A tyrosine on one strand of the target, a bacterial DUF4288 domain-containing protein, anchors this site, with a leucine, a phenylalanine, an isoleucine and an aspartate of a 78-residue minibinder gathered around it. All structures and binding effects here are computed, not measured.

Target: MTFYVAVIVYEFSSNAPQYQPLYREDFVLIKAFSEEDAQMKALQKAKLEETFYNNEKGEKINIILKKVVDVQPILSENFENGTDIYTRHFYNYQAYNSFELLSSEEI

Starting binder: MRITQVLSQVIGDVLAELLFFESEEGGVLFILDIELRKGDDPDNFEYVASKYIATLDEEEAKRKSRRLAERFQEVVAQ

Co-folded model of the target and the binder:
Amino acid sequence: MTFYVAVIVYEFSSNAPQYQPLYREDFVLIKAFSEEDAQMKALQKAKLEETFYNNEKGEKINIILKKVVDVQPILSENFENGTDIYTRHFYNYQAYNSFELLSSEEI
Amino acid sequence: MRITQVLSQVIGDVLAELLFFESEEGGVLFILDIELRKGDDPDNFEYVASKYIATLDEEEAKRKSRRLAERFQEVVAQ
Repeated sequence: MTFYVAVIVYEFSSNAPQYQPLYREDFVLIKAFSEEDAQMKALQKAKLEETFYNNEKGEKINIILKKVVDVQPILSENFENGTDIYTRHFYNYQAYNSFELLSSEEI
Repeated sequence: MRITQVLSQVIGDVLAELLFFESEEGGVLFILDIELRKGDDPDNFEYVASKYIATLDEEEAKRKSRRLAERFQEVVAQ
């Protein structure tokens, strides 16, 4: 098995009329037999993390998988499986998607 | 794992920050952060996206980071 970086985006949404959707991007270490196996494991992890909670205003917030954006092999050794590497939160999914489409074509 | 170095470059309205991650045992990762200038404040940038760059070569990571930032600047200037 080797290590992969999986990039997973979740959407925080609500039926509350004034709630602005929020997005969370996680970079996650996945130990897998292949890129296909890493993609499957990333999806399984993401689905298990879907949840909901009530915020300070009593609004129900759903956290739902938006996309497994990327899965790439890690070329270095000495990592731990399932460790979150890096996490960012953002509001502008259109700008995010614009860059992700561009970056997938260049790399 | 921790960030050991950050290389920042501004290209037009795009701030590109190349993050160097290192494990305790010397494993290395490169992640590029892309931000976009917001409003009239020249120092105010808003996060757009990050990209894992699959290489062990710092110079390749820098080249790819600059190329992506340049391309994104072209896109946002349209």

That tyrosine is target Y86. Every mutation is in the binder, and each variant is compared with the parent sequence, the best design so far.

## Variant 1

Q: Is predicted binding gained or reduced with M1I, A49I, R67Y and L68V?

A: Reduced, and the binder cannot be placed reliably. Isoleucine may crowd target Y96 and F99, where binder A49 fits, and R67Y removes the charge paired with target E106. No single mutation can be blamed.

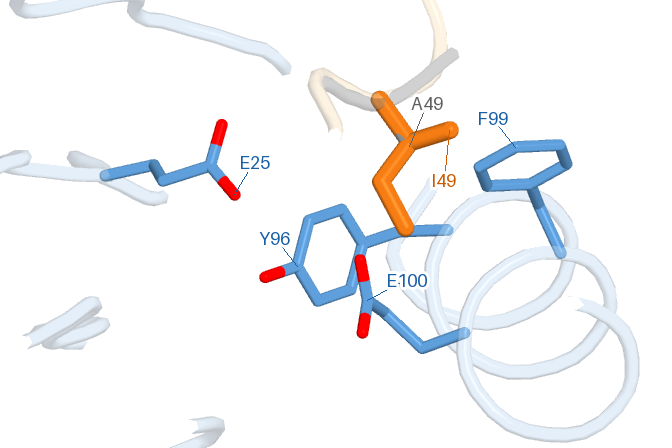
A49I overlaid on the parent's pose near target Y96 and F99, with the old side chain gray, the new one orange and target residues blue. Each close-up shows one of several predicted models, with close polar atoms joined by dashes; the discussion ignores those that don't recur across predictions.

## Variant 2

Q: Do F21L and K64G make the modelled association less stable?

A: Yes, less stable, with no dependable pose. Binder F21 rests against target I85 and Y86, whereas binder K64 only grazes target I107. Leucine may cover less surface, and glycine may weaken the binder's helix.

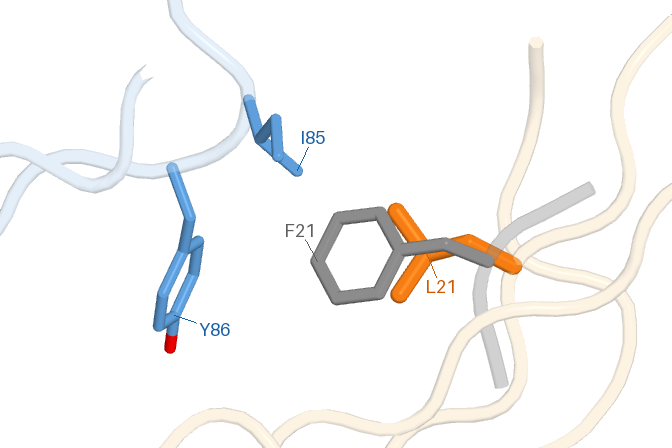
F21L overlaid on the parent's pose beside target I85 and Y86.

## Variant 3

Q: Will E25Q, Y47F, Y52F and K64R let the binder engage the target more strongly?

A: Yes, more strongly, by prediction, and this becomes the parent sequence. Both new phenylalanines keep their predecessors' packing but give up hydrogen bonds, to target E25 and the target P73 backbone. Binder S50 now bonds to target E25, and binder F52 reaches target I74, which may compensate. Individual contributions are unresolved.

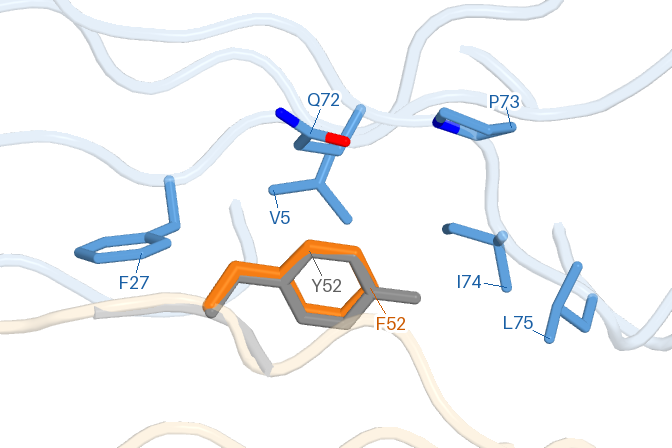
Y52F among target V5, F27, Q72, P73 and I74.

## Variant 4

Q: Could Q25G, I31F, K51Q and R71H give the binder a tighter hold?

A: No, a far looser hold is predicted, and the pose is uncertain. Binder K51 and R71 form salt bridges with target D70 and E106, which glutamine and histidine would replace poorly. Phenylalanine may also crowd target F27 and Y86.

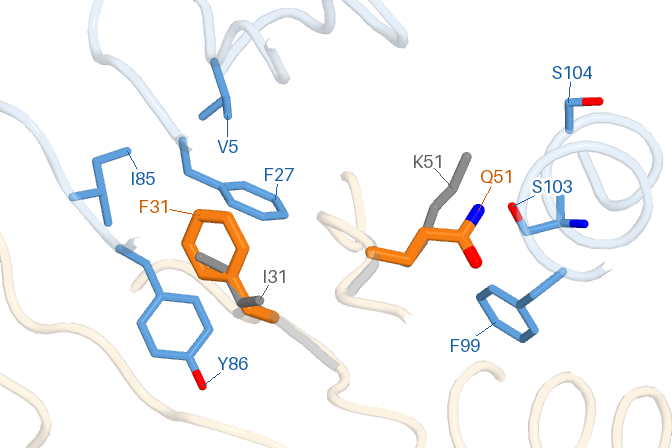
K51Q and I31F overlaid on the parent's pose near target F27, Y86 and S103.

## Variant 5

Q: Is computed binding gained or reduced with D33E and L68M?

A: Reduced, with no trustworthy placement. Binder D33 bonds to target Y86 and R88, a geometry that longer glutamate may miss. Flexible methionine may also fit target F99, S103 and E106 less neatly than leucine.

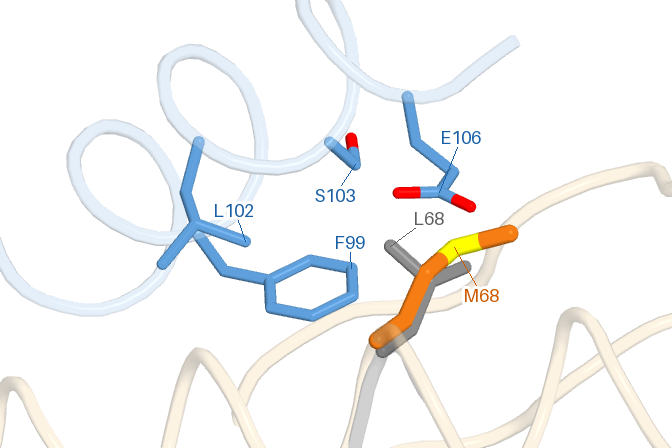
L68M beside target F99, L102, S103 and E106.

## Variant 6

Q: Do K51E and F72H make the association less stable?

A: Yes, it is predicted to be far less stable, and no clear pose emerges. K51E turns attraction to target D70 into likely repulsion, while F72H offers target F99 a smaller, more polar ring.

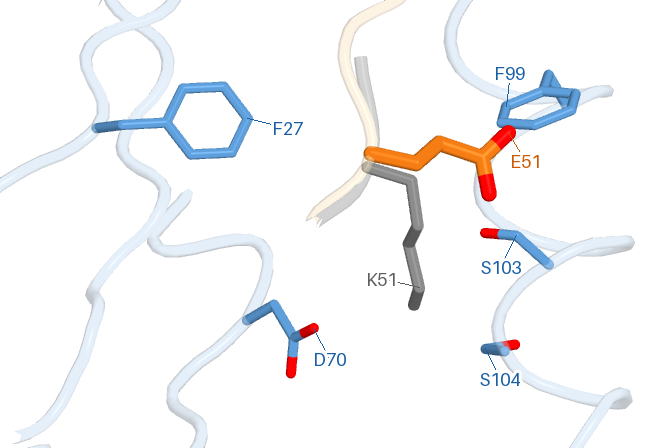
K51E overlaid on the parent's pose near target D70 and S103.

## Variant 7

Q: Will I34R and R71N let the binder engage more strongly?

A: No, far less strongly in the model, which leaves the pose unsettled. I34R puts a charge where the binder meets hydrophobic target F99, and short, neutral asparagine cannot keep the salt bridge to target E106. Either could be costly.

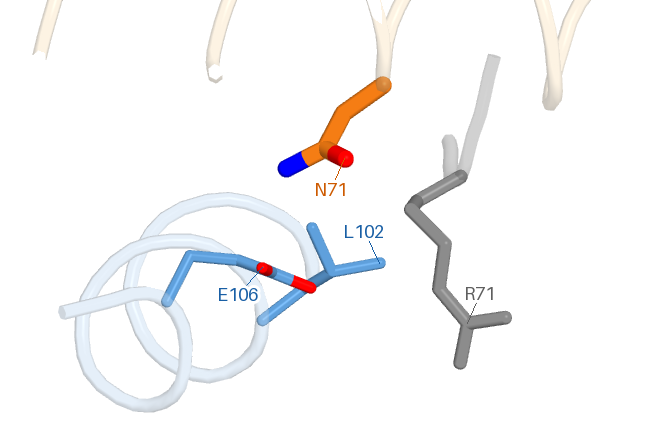
R71N overlaid on the parent's pose beside target L102 and E106.

## Variant 8

Q: Could R64K tighten the binder's hold?

A: No, the predicted hold stays similar, and the parent sequence keeps arginine. Both side chains merely brush the target's end around I107, suggesting that K64R contributes little to variant 3.

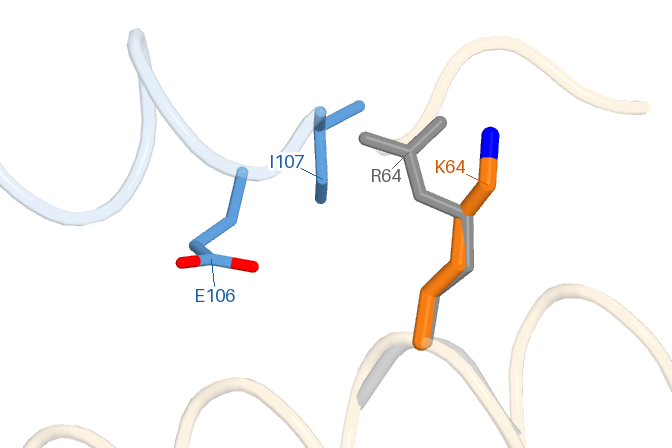
R64K near target E106 and I107.

## Variant 9

Q: Is predicted binding gained or reduced with A49G and F52Y?

A: Gained, and both enter the parent sequence. Tyrosine restores the hydrogen bond to the target P73 backbone, while glycine nearly relinquishes target Y96 and F99. Binder V48 gains contact with target F99 as binder L68 loses it, and binder E35 pairs with target R88. The strand may settle more comfortably, but neither mutation is tested alone.

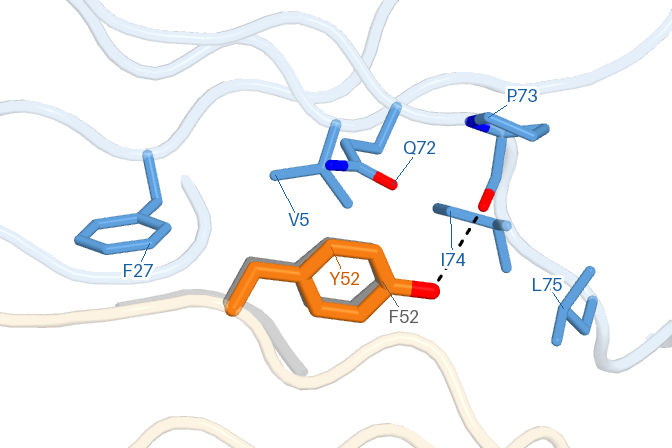
F52Y among target V5, F27, Q72 and P73.

## Variant 10

Q: Does F21L alone make the association less stable?

A: Yes, computed stability falls. Leucine loses target Y86 and scarcely reaches target I85. The broad aromatic ring apparently fills this space better, consistent with variant 2.

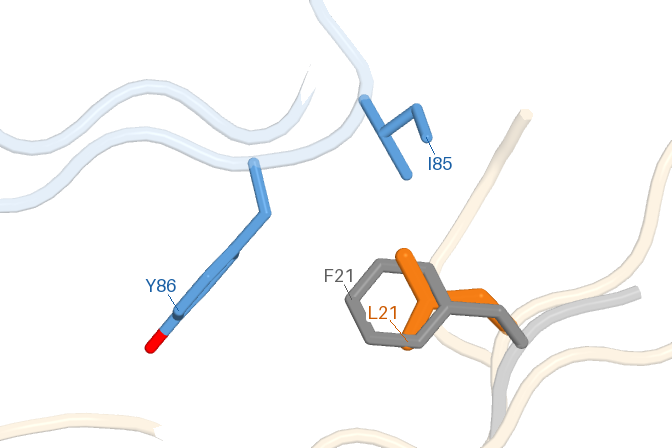
F21L beside target I85 and Y86.

## Variant 11

Q: Will S50K let the binder engage more strongly?

A: No, far weaker engagement is expected, without a convincing pose. Binder S50 hydrogen-bonds to target E25 and lies against target F27. Lysine could in principle pair with that glutamate, but probably lacks room.

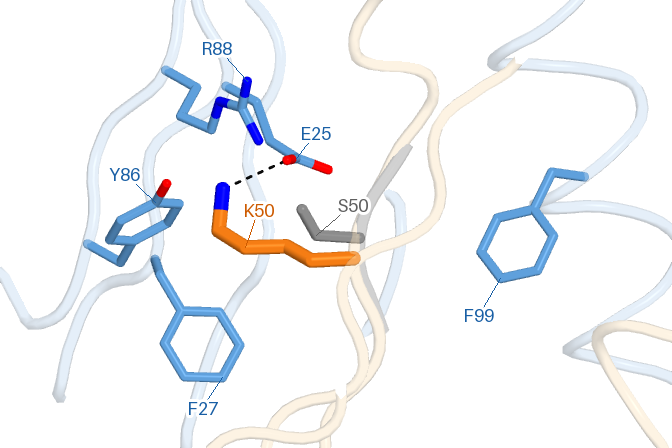
S50K among target E25, F27, Y86 and R88.

## Variant 12

Q: Could V48L give the binder a tighter hold?

A: No, the modelled hold is similar, so valine stays. Either residue touches target A95 and F99. Binder K51 gains bonds to target E100 and S104 but leaves target F99, with no evident net benefit.

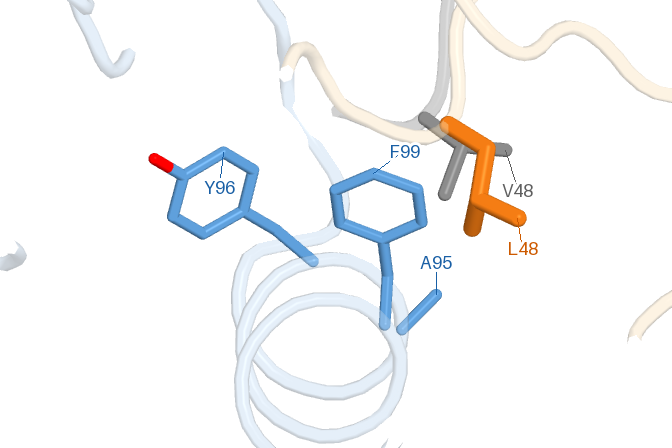
V48L beside target A95, Y96 and F99.

## Variant 13

Q: Is predicted binding gained or reduced with G27V, F47Q, R67D and F72Y?

A: Greatly reduced, with the placement in doubt. F47Q removes a ring lying on target R88 and F90, and R67D reverses the charge facing target E106. G27V may disturb a backbone bond to target N78, and F72Y adds a hydroxyl near target F99. Their effects cannot be separated.

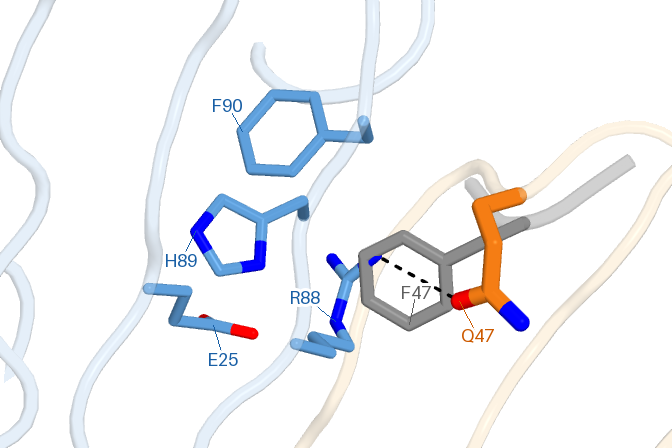
F47Q near target E25, R88 and F90.

## Variant 14

Q: Do L19M and L56R make the association less stable?

A: Yes, far less stable by prediction. Methionine still meets target Y86. Arginine loses target S76 but hydrogen-bonds to the target L75 backbone, and the salt bridge from binder E35 to target R88 disappears. These modest shifts do not explain so large a drop.

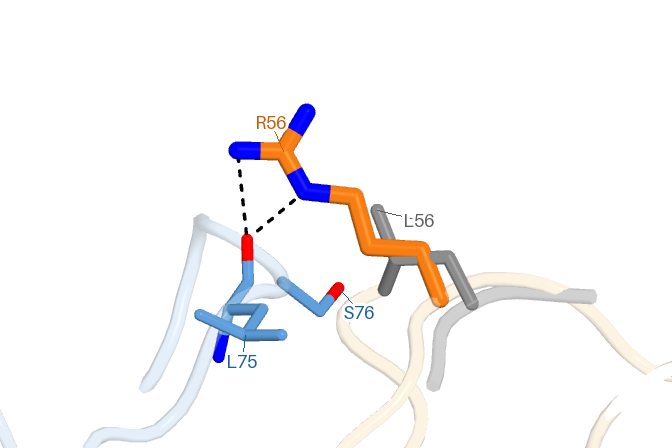
L56R beside target L75 and S76.

## Variant 15

Q: Will F20R let the binder engage more strongly?

A: Yes, far more strongly in the model, and it joins the parent sequence. Neither residue touches the target consistently. Binder E24 no longer sits near like-charged target E80, and binder F21 loses target I85, but the contacts offer no clear explanation.

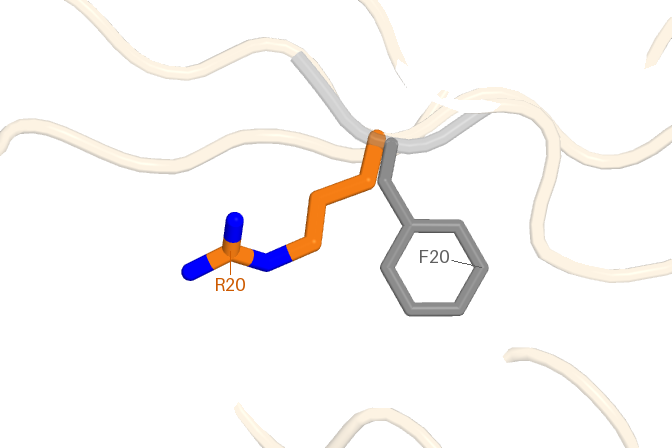
F20R, with no target residue close enough to draw.

## Variant 16

Q: Could R71F give the binder a tighter hold?

A: No, the predicted hold is far looser. Phenylalanine keeps arginine's contact with target L102 and adds target E106, while binder Y52 loses its bond to target P73. This acidic end of the target may prefer a positive neighbour to extra hydrophobic surface.

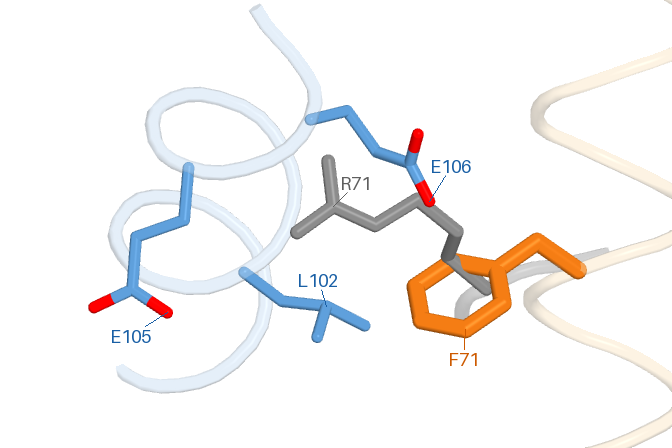
R71F beside target L102, E105 and E106.

## What the target wants

Variant 15 is the best design, predicted to bind far better than the start. It carries F20R, E25Q, Y47F, A49G and K64R.

Final binder: MRITQVLSQVIGDVLAELLRFESEQGGVLFILDIELRKGDDPDNFEFVGSKYIATLDEEEAKRRSRRLAERFQEVVAQ

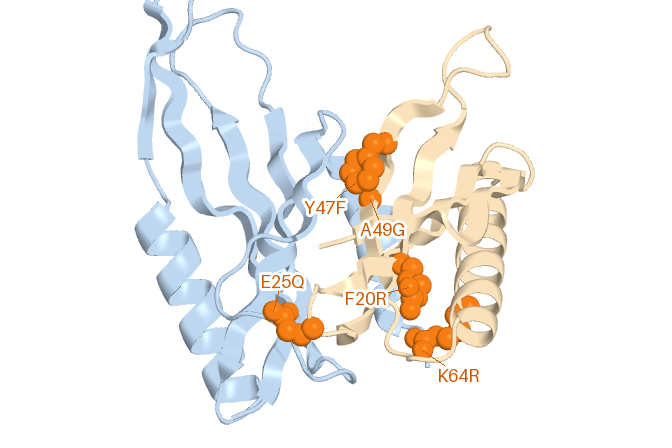
The final complex, with the target pale blue, the binder pale orange and side chains that differ from the start as orange spheres.

The predictions favor surrounding target Y86 with hydrophobic binder L19 and I31, aromatic F21 and short, acidic D33. They favor rings at binder positions 47, against target R88 and F90, and 52, against target V5 and Q72, though the value of either hydroxyl is unresolved. Nonpolar binder I34, V48, F72 and V75 cover the target helix around F99 and L102.

On the binder, the predictions also favor small residues at 49 and 50, lysine at 51 facing target D70, and arginine at 71 and, for unclear reasons, at 20. Positions 48 and 64 tolerate the conservative swaps tried. Single mutations argue most directly against shrinking binder F21, putting a long, charged residue at 50, or making 71 aromatic. Combined mutations suggest, less firmly, avoiding acids opposite target D70 and E106 and added polarity against target F99.